A binder for this site on an ArsR family transcriptional regulator has to deal with two kinds of chemistry at once. The largely helical surface carries tryptophan, tyrosine and methionine side chains, which are costly to leave in water, close to arginines and lysines, which are costly to remove from it.

Target sequence: MVNKQFWKDYSFIMRSKQRKTILLVMERPMTVTEIKNKTDLSLSDTSRVLRRFKIEGLAKCINPEDHLGRIYQLSERGEKIKEKLEKS

Starting design, a minibinder of 94 residues: NEEKLSKKKKKILKQFIKEVLKMLENGASPNIIMDFVDAMLDMYLSGEVTPEEVKEMGEAFLEGSEEDEEEEKLEEEEDEDEEEELEEKKEKKQ

Structure prediction before any mutation:
């Protein structure tokens, strides 16, 4: 039985192709540029999506004091949603 | 067995249609509705979801679309600064 937080997180990802694309390529701590290079998204779009992931609690920024070269890692909740998508 | 699965899928489908109708009544864009369909289609076909879970997902989609619009306005203002920094870094690599 899944909880309401899972459905909110899943909905958040499924409402955006960009969010789905970025979530699926995040296999380890990665810079914005590394993530962008694995997708067809612009650097701007990639950065915007990752910031939304951080705000929603699906990702965290490892070096928040830097304005360049930011590194993002999925949270435990983000990993759960990625796992769900990969099973599909 | 197939009869039990068919009845389960029928209940799920009825709830799914109800949620789509709610989205239409609330003026949800076709894009939001199609994203909801994509999210639920696999679970519907496999029978991995209950009617209550379909309802919760529909509610999350409607509420989340309003949040997305507000966050996009704020992000545009902030992204302009970050985008300029990223473009500068890109040029140095050339």

All structures and outcomes here are computed rather than measured, so real binding may differ. The starting design meets the target through its second and third helices and the loop between them. Each trial is compared with the parent sequence, the best design up to that point.

## Trial 1: position 42

Changing Asp42 to Leu leaves predicted affinity about the same. In helix 2, the aspartate forms a hydrogen bond with target Ser88. Leucine instead rests against that serine and target Tyr10, while binder Ser46 gains a hydrogen bond to target Lys84. The gains and the loss may simply balance, and the substitution is not kept.

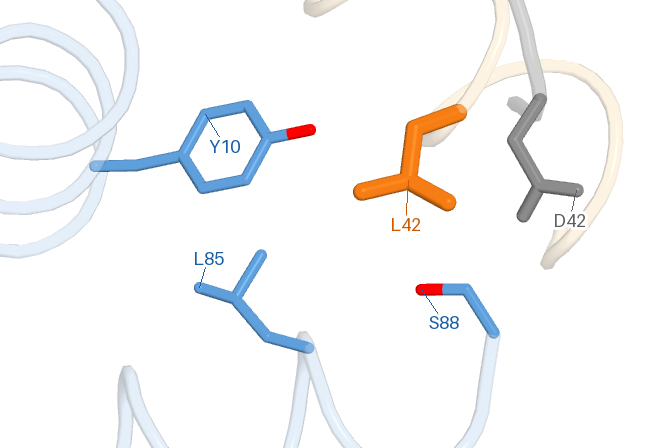
Asp42 to Leu near target Tyr10, Leu85 and Ser88, with the old side chain in gray, the new one in orange and target residues in blue. Throughout, dashed lines are the polar contacts of just the one model drawn; the discussion ignores those that don't recur across predictions.

## Trial 2: positions 61 and 75

With Phe61 to Glu and Glu75 to Trp together, computed binding goes down. In the parent sequence, Phe61 in helix 3 lies against target Ser11, Met14 and Arg15, and Glu75, farther along, leans on target Arg48. The variant has no reliable pose. Replacing an aromatic ring with a charge beside a methionine is a plausible cause, but the bulky tryptophan could also contribute.

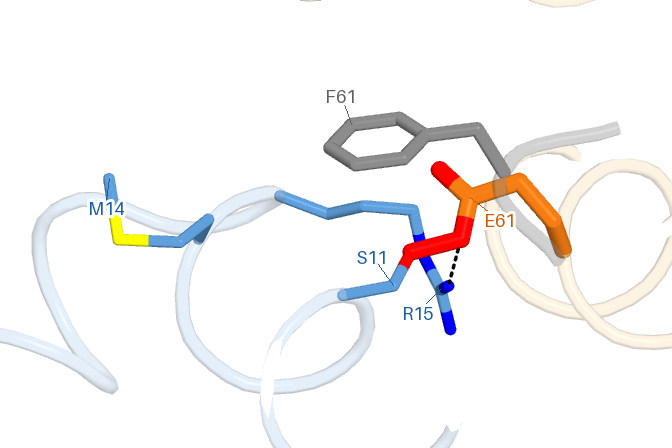
Phe61 to Glu, with target Ser11, Met14 and Arg15.

## Trial 3: position 83

Glu83 to Pro makes little difference to predicted affinity. The glutamate, late in helix 3, only grazes target Ser44, whereas proline sits against target His67 and Leu68. The pose shifts, and binder Asp81 gains a hydrogen bond to target Ser47 and a salt bridge to target Arg70. Meanwhile binder Glu56 and Glu75 lose touch with target Lys4 and Arg48, respectively. The exchange appears even, and the parent sequence stays.

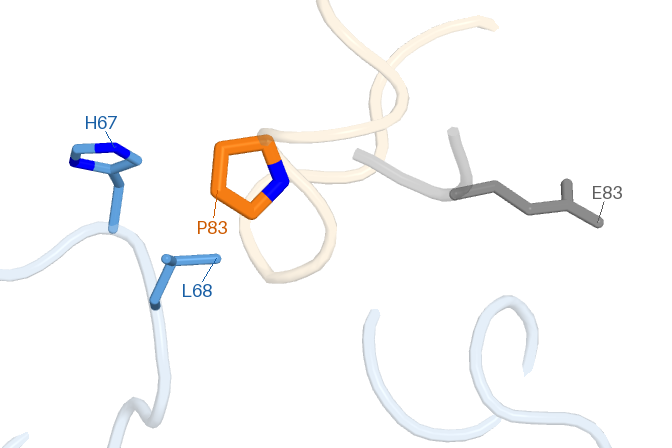
Glu83 to Pro near target His67 and Leu68, with the old binder overlaid on the new pose.

## Trial 4: position 86

Predicted affinity increases when Leu86 is changed to Phe. Neither side chain, near the end of helix 3, makes a consistent contact with the target, so the contacts do not explain the gain. Phe86 is carried forward in the new parent sequence.

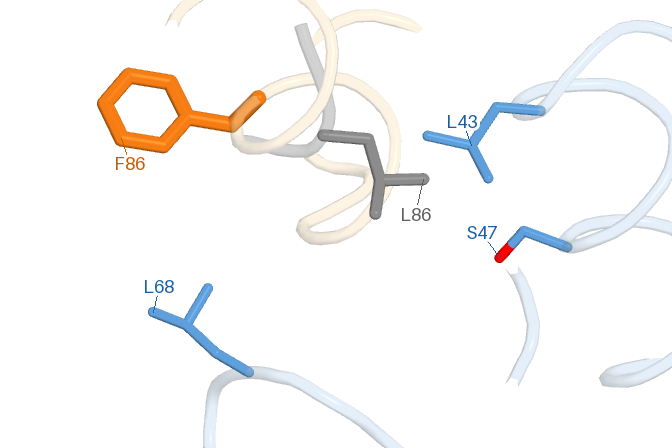
Leu86 to Phe, with target Leu43, Ser47 and Leu68.

## Trial 5: position 39

Ala39 to Val makes the design much less likely to bind, by the model. The helix 2 alanine nestles against target Tyr10 and Met14, with a backbone hydrogen bond to Tyr10. With valine, the model cannot place the binder with confidence. Valine branches right next to the backbone, and probably needs more room than this close approach allows.

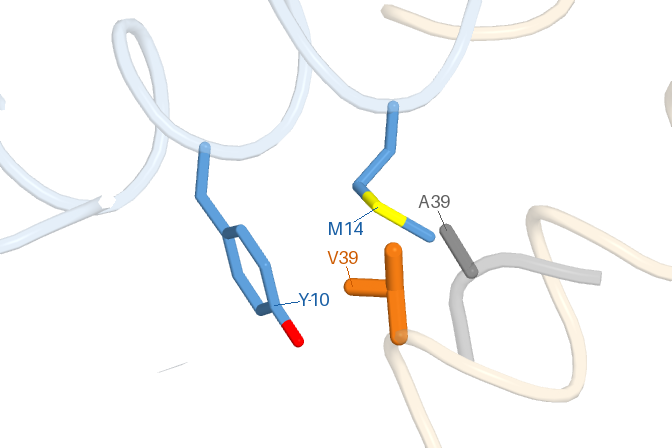
Ala39 to Val beside target Tyr10 and Met14.

## Trial 6: positions 38 and 88

Computed binding goes down sharply with Asp38 to Ile and Glu88 to Lys. Neither Asp38 in helix 2 nor Glu88 in helix 3 has a lasting target contact, yet the variant has no dependable pose. Both substitutions make the binder less negative, which could matter against a basic surface, but the contacts offer no explanation and neither change is tested alone.

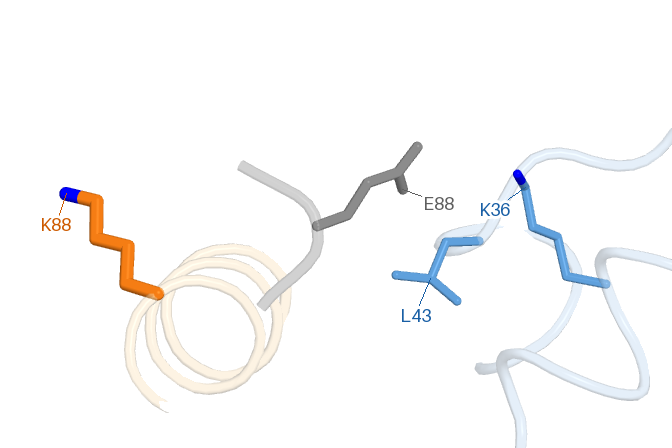
Glu88 to Lys near target Lys36 and Leu43, with the variant overlaid on the earlier design's pose.

## Trial 7: position 85

For Glu85 to Met, predicted affinity decreases. The pose moves, although this helix 3 position has no stable contact with the target before or after. The cause is not apparent from the contacts, and Glu85 stays.

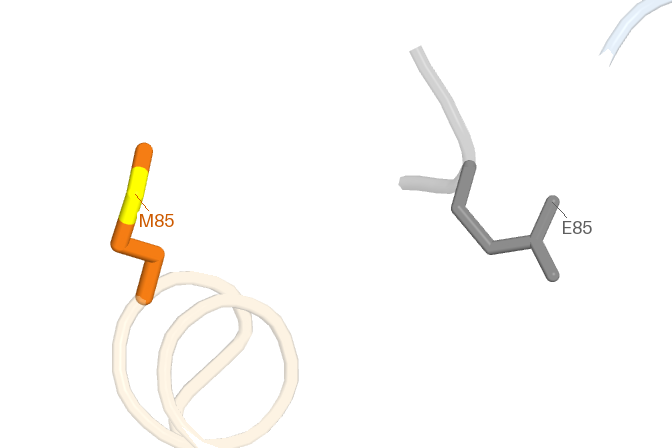
Glu85 to Met, with the old binder overlaid on the new pose and no target residue near enough to draw.

## Trial 8: positions 61 and 67

Phe61 to Trp and Glu67 to Lys together bring a large increase in predicted affinity. Tryptophan keeps the phenylalanine's contacts with target Ser11, Met14 and Arg15, including the backbone hydrogen bond to Ser11, and its broader ring may cover them more fully. Binder Glu67 sits near the like charge of target Glu56, and lysine turns that repulsion into a salt bridge, although it now lies close to positively charged target Lys8.

The pose shifts, and binder Ala39 loses its backbone hydrogen bond to target Tyr10. Either substitution could account for the gain, and both enter the parent sequence alongside Phe86.

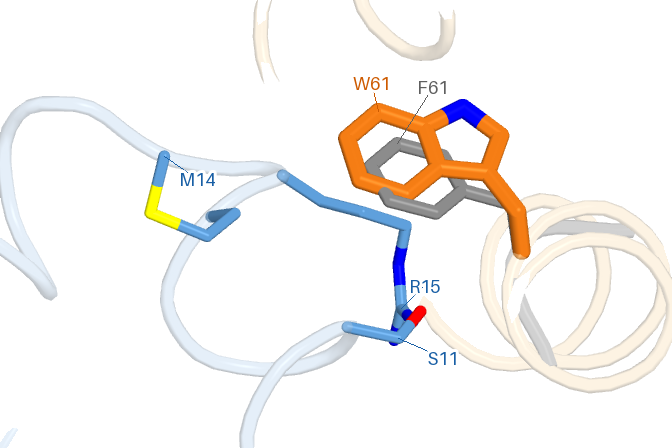
Phe61 to Trp, with target Ser11, Met14 and Arg15.

## Trial 9: positions 82 and 89

Computed binding holds roughly level with Glu82 to Asp and Lys89 to Leu. The pose changes, and binder position 82 trades a glancing contact with target Leu68 for one with target Ser47. Position 89 makes no regular contact as either residue. Both seem peripheral, and neither substitution is kept.

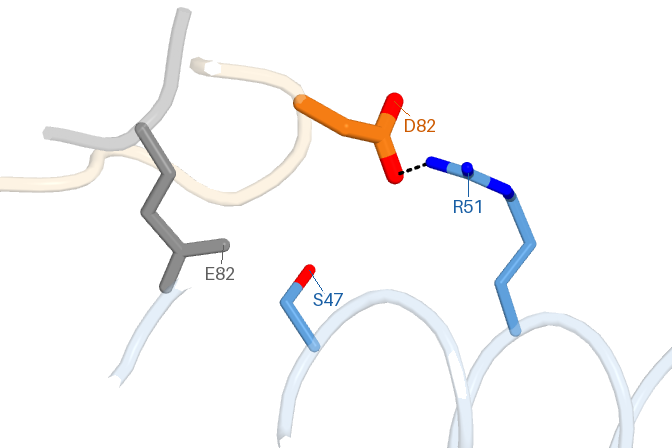
Glu82 to Asp near target Ser47 and Arg51, with the old binder overlaid on the new pose.

## Trial 10: position 68

Asp68 to Met causes a steep decrease in predicted affinity. From the middle of helix 3, the aspartate forms salt bridges with target Arg15, Arg19 and Arg52. Methionine has no charge to offer them, and no convincing pose emerges. The carboxylate probably anchors the helix by drawing together arginines that would otherwise repel one another.

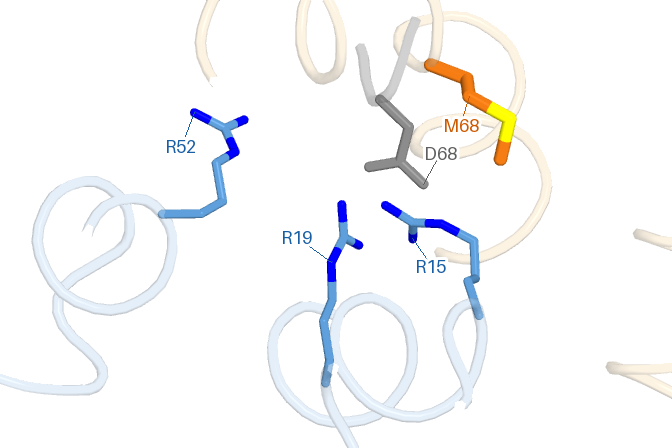
Asp68 to Met, with target Arg15, Arg19 and Arg52.

## Trial 11: positions 35 and 89

With Asp35 to Asn and Lys89 to Leu, the design is about as likely to bind as before, by the model. The pose shifts, but neither position holds a target contact before or after. Losing the helix 2 acid appears tolerable here, though the simultaneous loss of a lysine leaves the net charge unchanged. The parent sequence is retained.

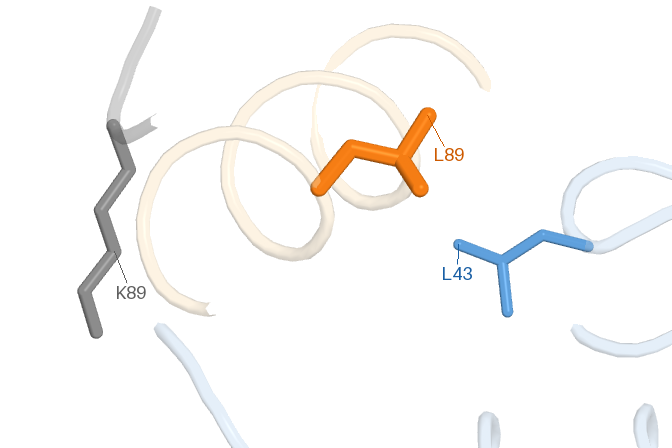
Lys89 to Leu near target Leu43, with the old binder overlaid on the new pose.

## Trial 12: positions 68 and 86

When Asp68 to Tyr is paired with Phe86 to Trp, computed binding goes down a long way. Tyrosine cannot replace the salt bridges to target Arg15, Arg19 and Arg52, and the pose becomes uncertain. Phe86 has no consistent target contact to lose. Given trial 10, the missing aspartate is the likelier cause, although an effect of Trp86 cannot be excluded.

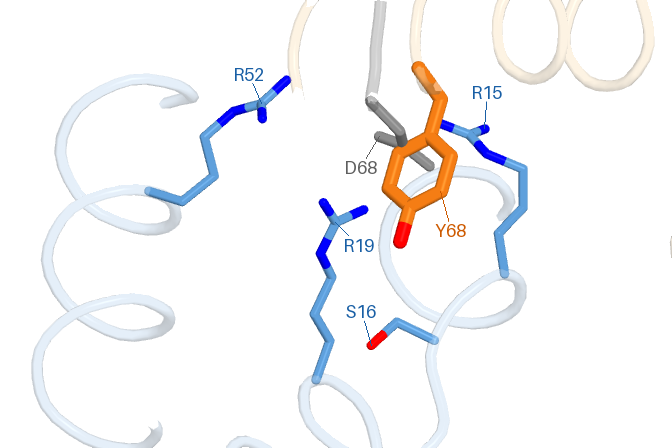
Asp68 to Tyr, with target Arg15, Ser16, Arg19 and Arg52.

## Trial 13: positions 75 and 83

Glu75 to Asn with Glu83 to Asp leaves predicted affinity essentially unchanged. Asparagine rests on target Arg48 as the glutamate does, suggesting that this contact does not require a charge. Asp83 brushes target Leu43 and Ser47, where Glu83 has no firm contact. Binder Phe86 reaches target Leu68, but binder Gly64 loses its backbone hydrogen bond to target Arg15. The pair is not adopted.

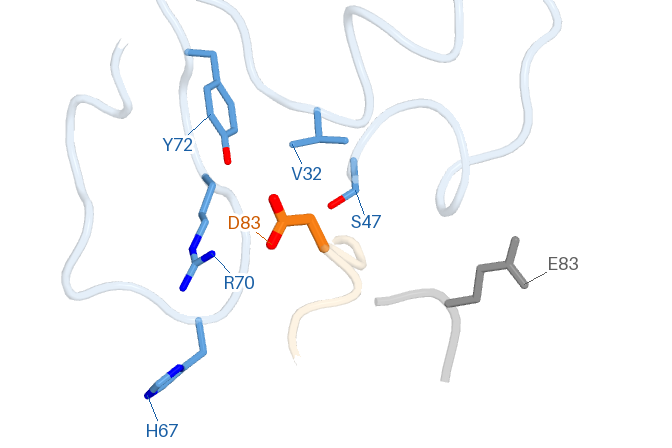
Glu83 to Asp among target Val32, Ser47, His67, Arg70 and Tyr72, with the old binder overlaid on the new pose.

## Trial 14: positions 52 and 53

Glu52 to Leu and Glu53 to Arg leave the design far less likely to bind, by the model. Early in helix 3, Glu52 touches target Val2 and Glu53 lies on target Trp7. Arginine keeps the Trp7 contact, but leucine loses Val2. The pose shifts, and binder Glu56 comes away from target Val2, Lys4 and Trp7. Making this acidic stretch more positive may disfavor its approach to target Lys4, though the two substitutions cannot be judged separately.

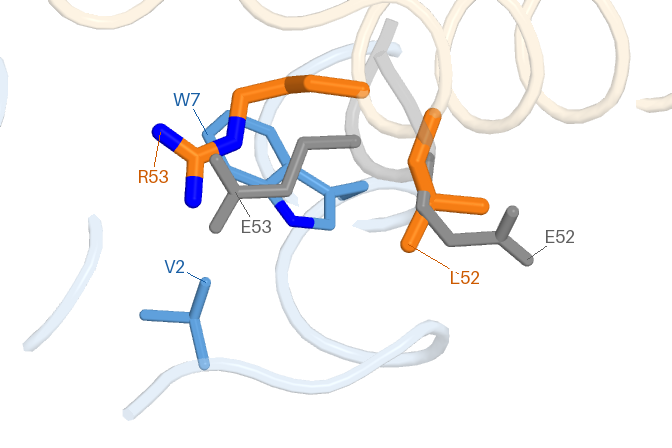
Glu52 to Leu and Glu53 to Arg, with target Val2 and Trp7.

## Trial 15: position 82

On its own, Glu82 to Asp has no clear effect on computed binding. In a shifted pose, aspartate replaces a faint contact with target Leu68 by a salt bridge to target Arg51, and binder Glu87 meets target Leu43. That bridge is absent with the same substitution in trial 9, so it may be too loosely held to add much. Glu82 remains.

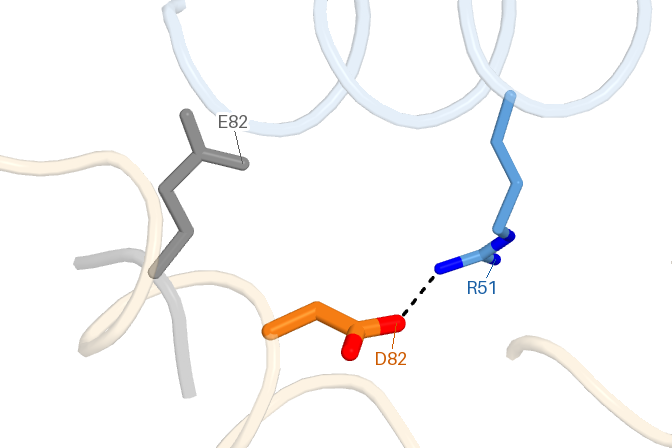
Glu82 to Asp near target Arg51, with the old binder overlaid on the new pose.

## Trial 16: position 17

Predicted affinity stays much the same after Ile17 to Met. Neither residue at this helix 1 position engages the target, and one nonpolar side chain can presumably stand in for the other. The parent sequence is unchanged.

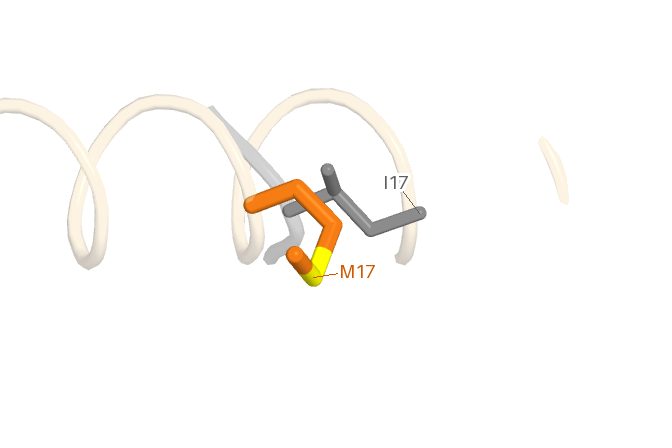
Ile17 to Met, with no target residue near enough to draw.

## The resulting design

The best design comes from trial 8 and carries Phe61 to Trp, Glu67 to Lys and Leu86 to Phe. Its predicted affinity is far higher than that of the starting design, and its interface is modelled with confidence.

Final sequence: NEEKLSKKKKKILKQFIKEVLKMLENGASPNIIMDFVDAMLDMYLSGEVTPEEVKEMGEAWLEGSEKDEEEEKLEEEEDEDEEEEFEEKKEKKQ

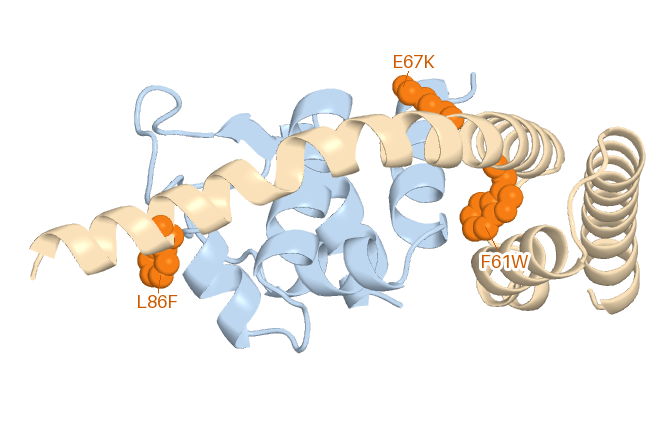
The whole final complex, with the target in pale blue, the binder in pale orange and side chains that differ from the start as orange spheres.

## What the target wants

The predictions favor nonpolar cover for target Trp7, Tyr10 and Met14. The binder supplies it with Met43 and Met57, a small alanine at 39 and an aromatic ring at 61. The best combination has Trp61 together with Lys67, a positive charge facing target Glu56. Phe86 is also favored, for reasons the contacts leave open.

At the basic part of the site, the predictions favor aspartate at binder position 68, facing target Arg15, Arg19 and Arg52. Binder Glu78 and Asp79 also pair with target Arg51 and Arg48, respectively, although neither is tested by substitution.

The model argues against valine at 39, methionine at 85 and a bulky neutral residue at 68. It also disfavors Glu61 with Trp75, Leu52 with Arg53, and Ile38 with Lys88, each tested only as a pair. New contacts around positions 42, 82 and 83 bring no clear predicted gain, so the priority is to preserve the close nonpolar fit and the aspartate among the arginines.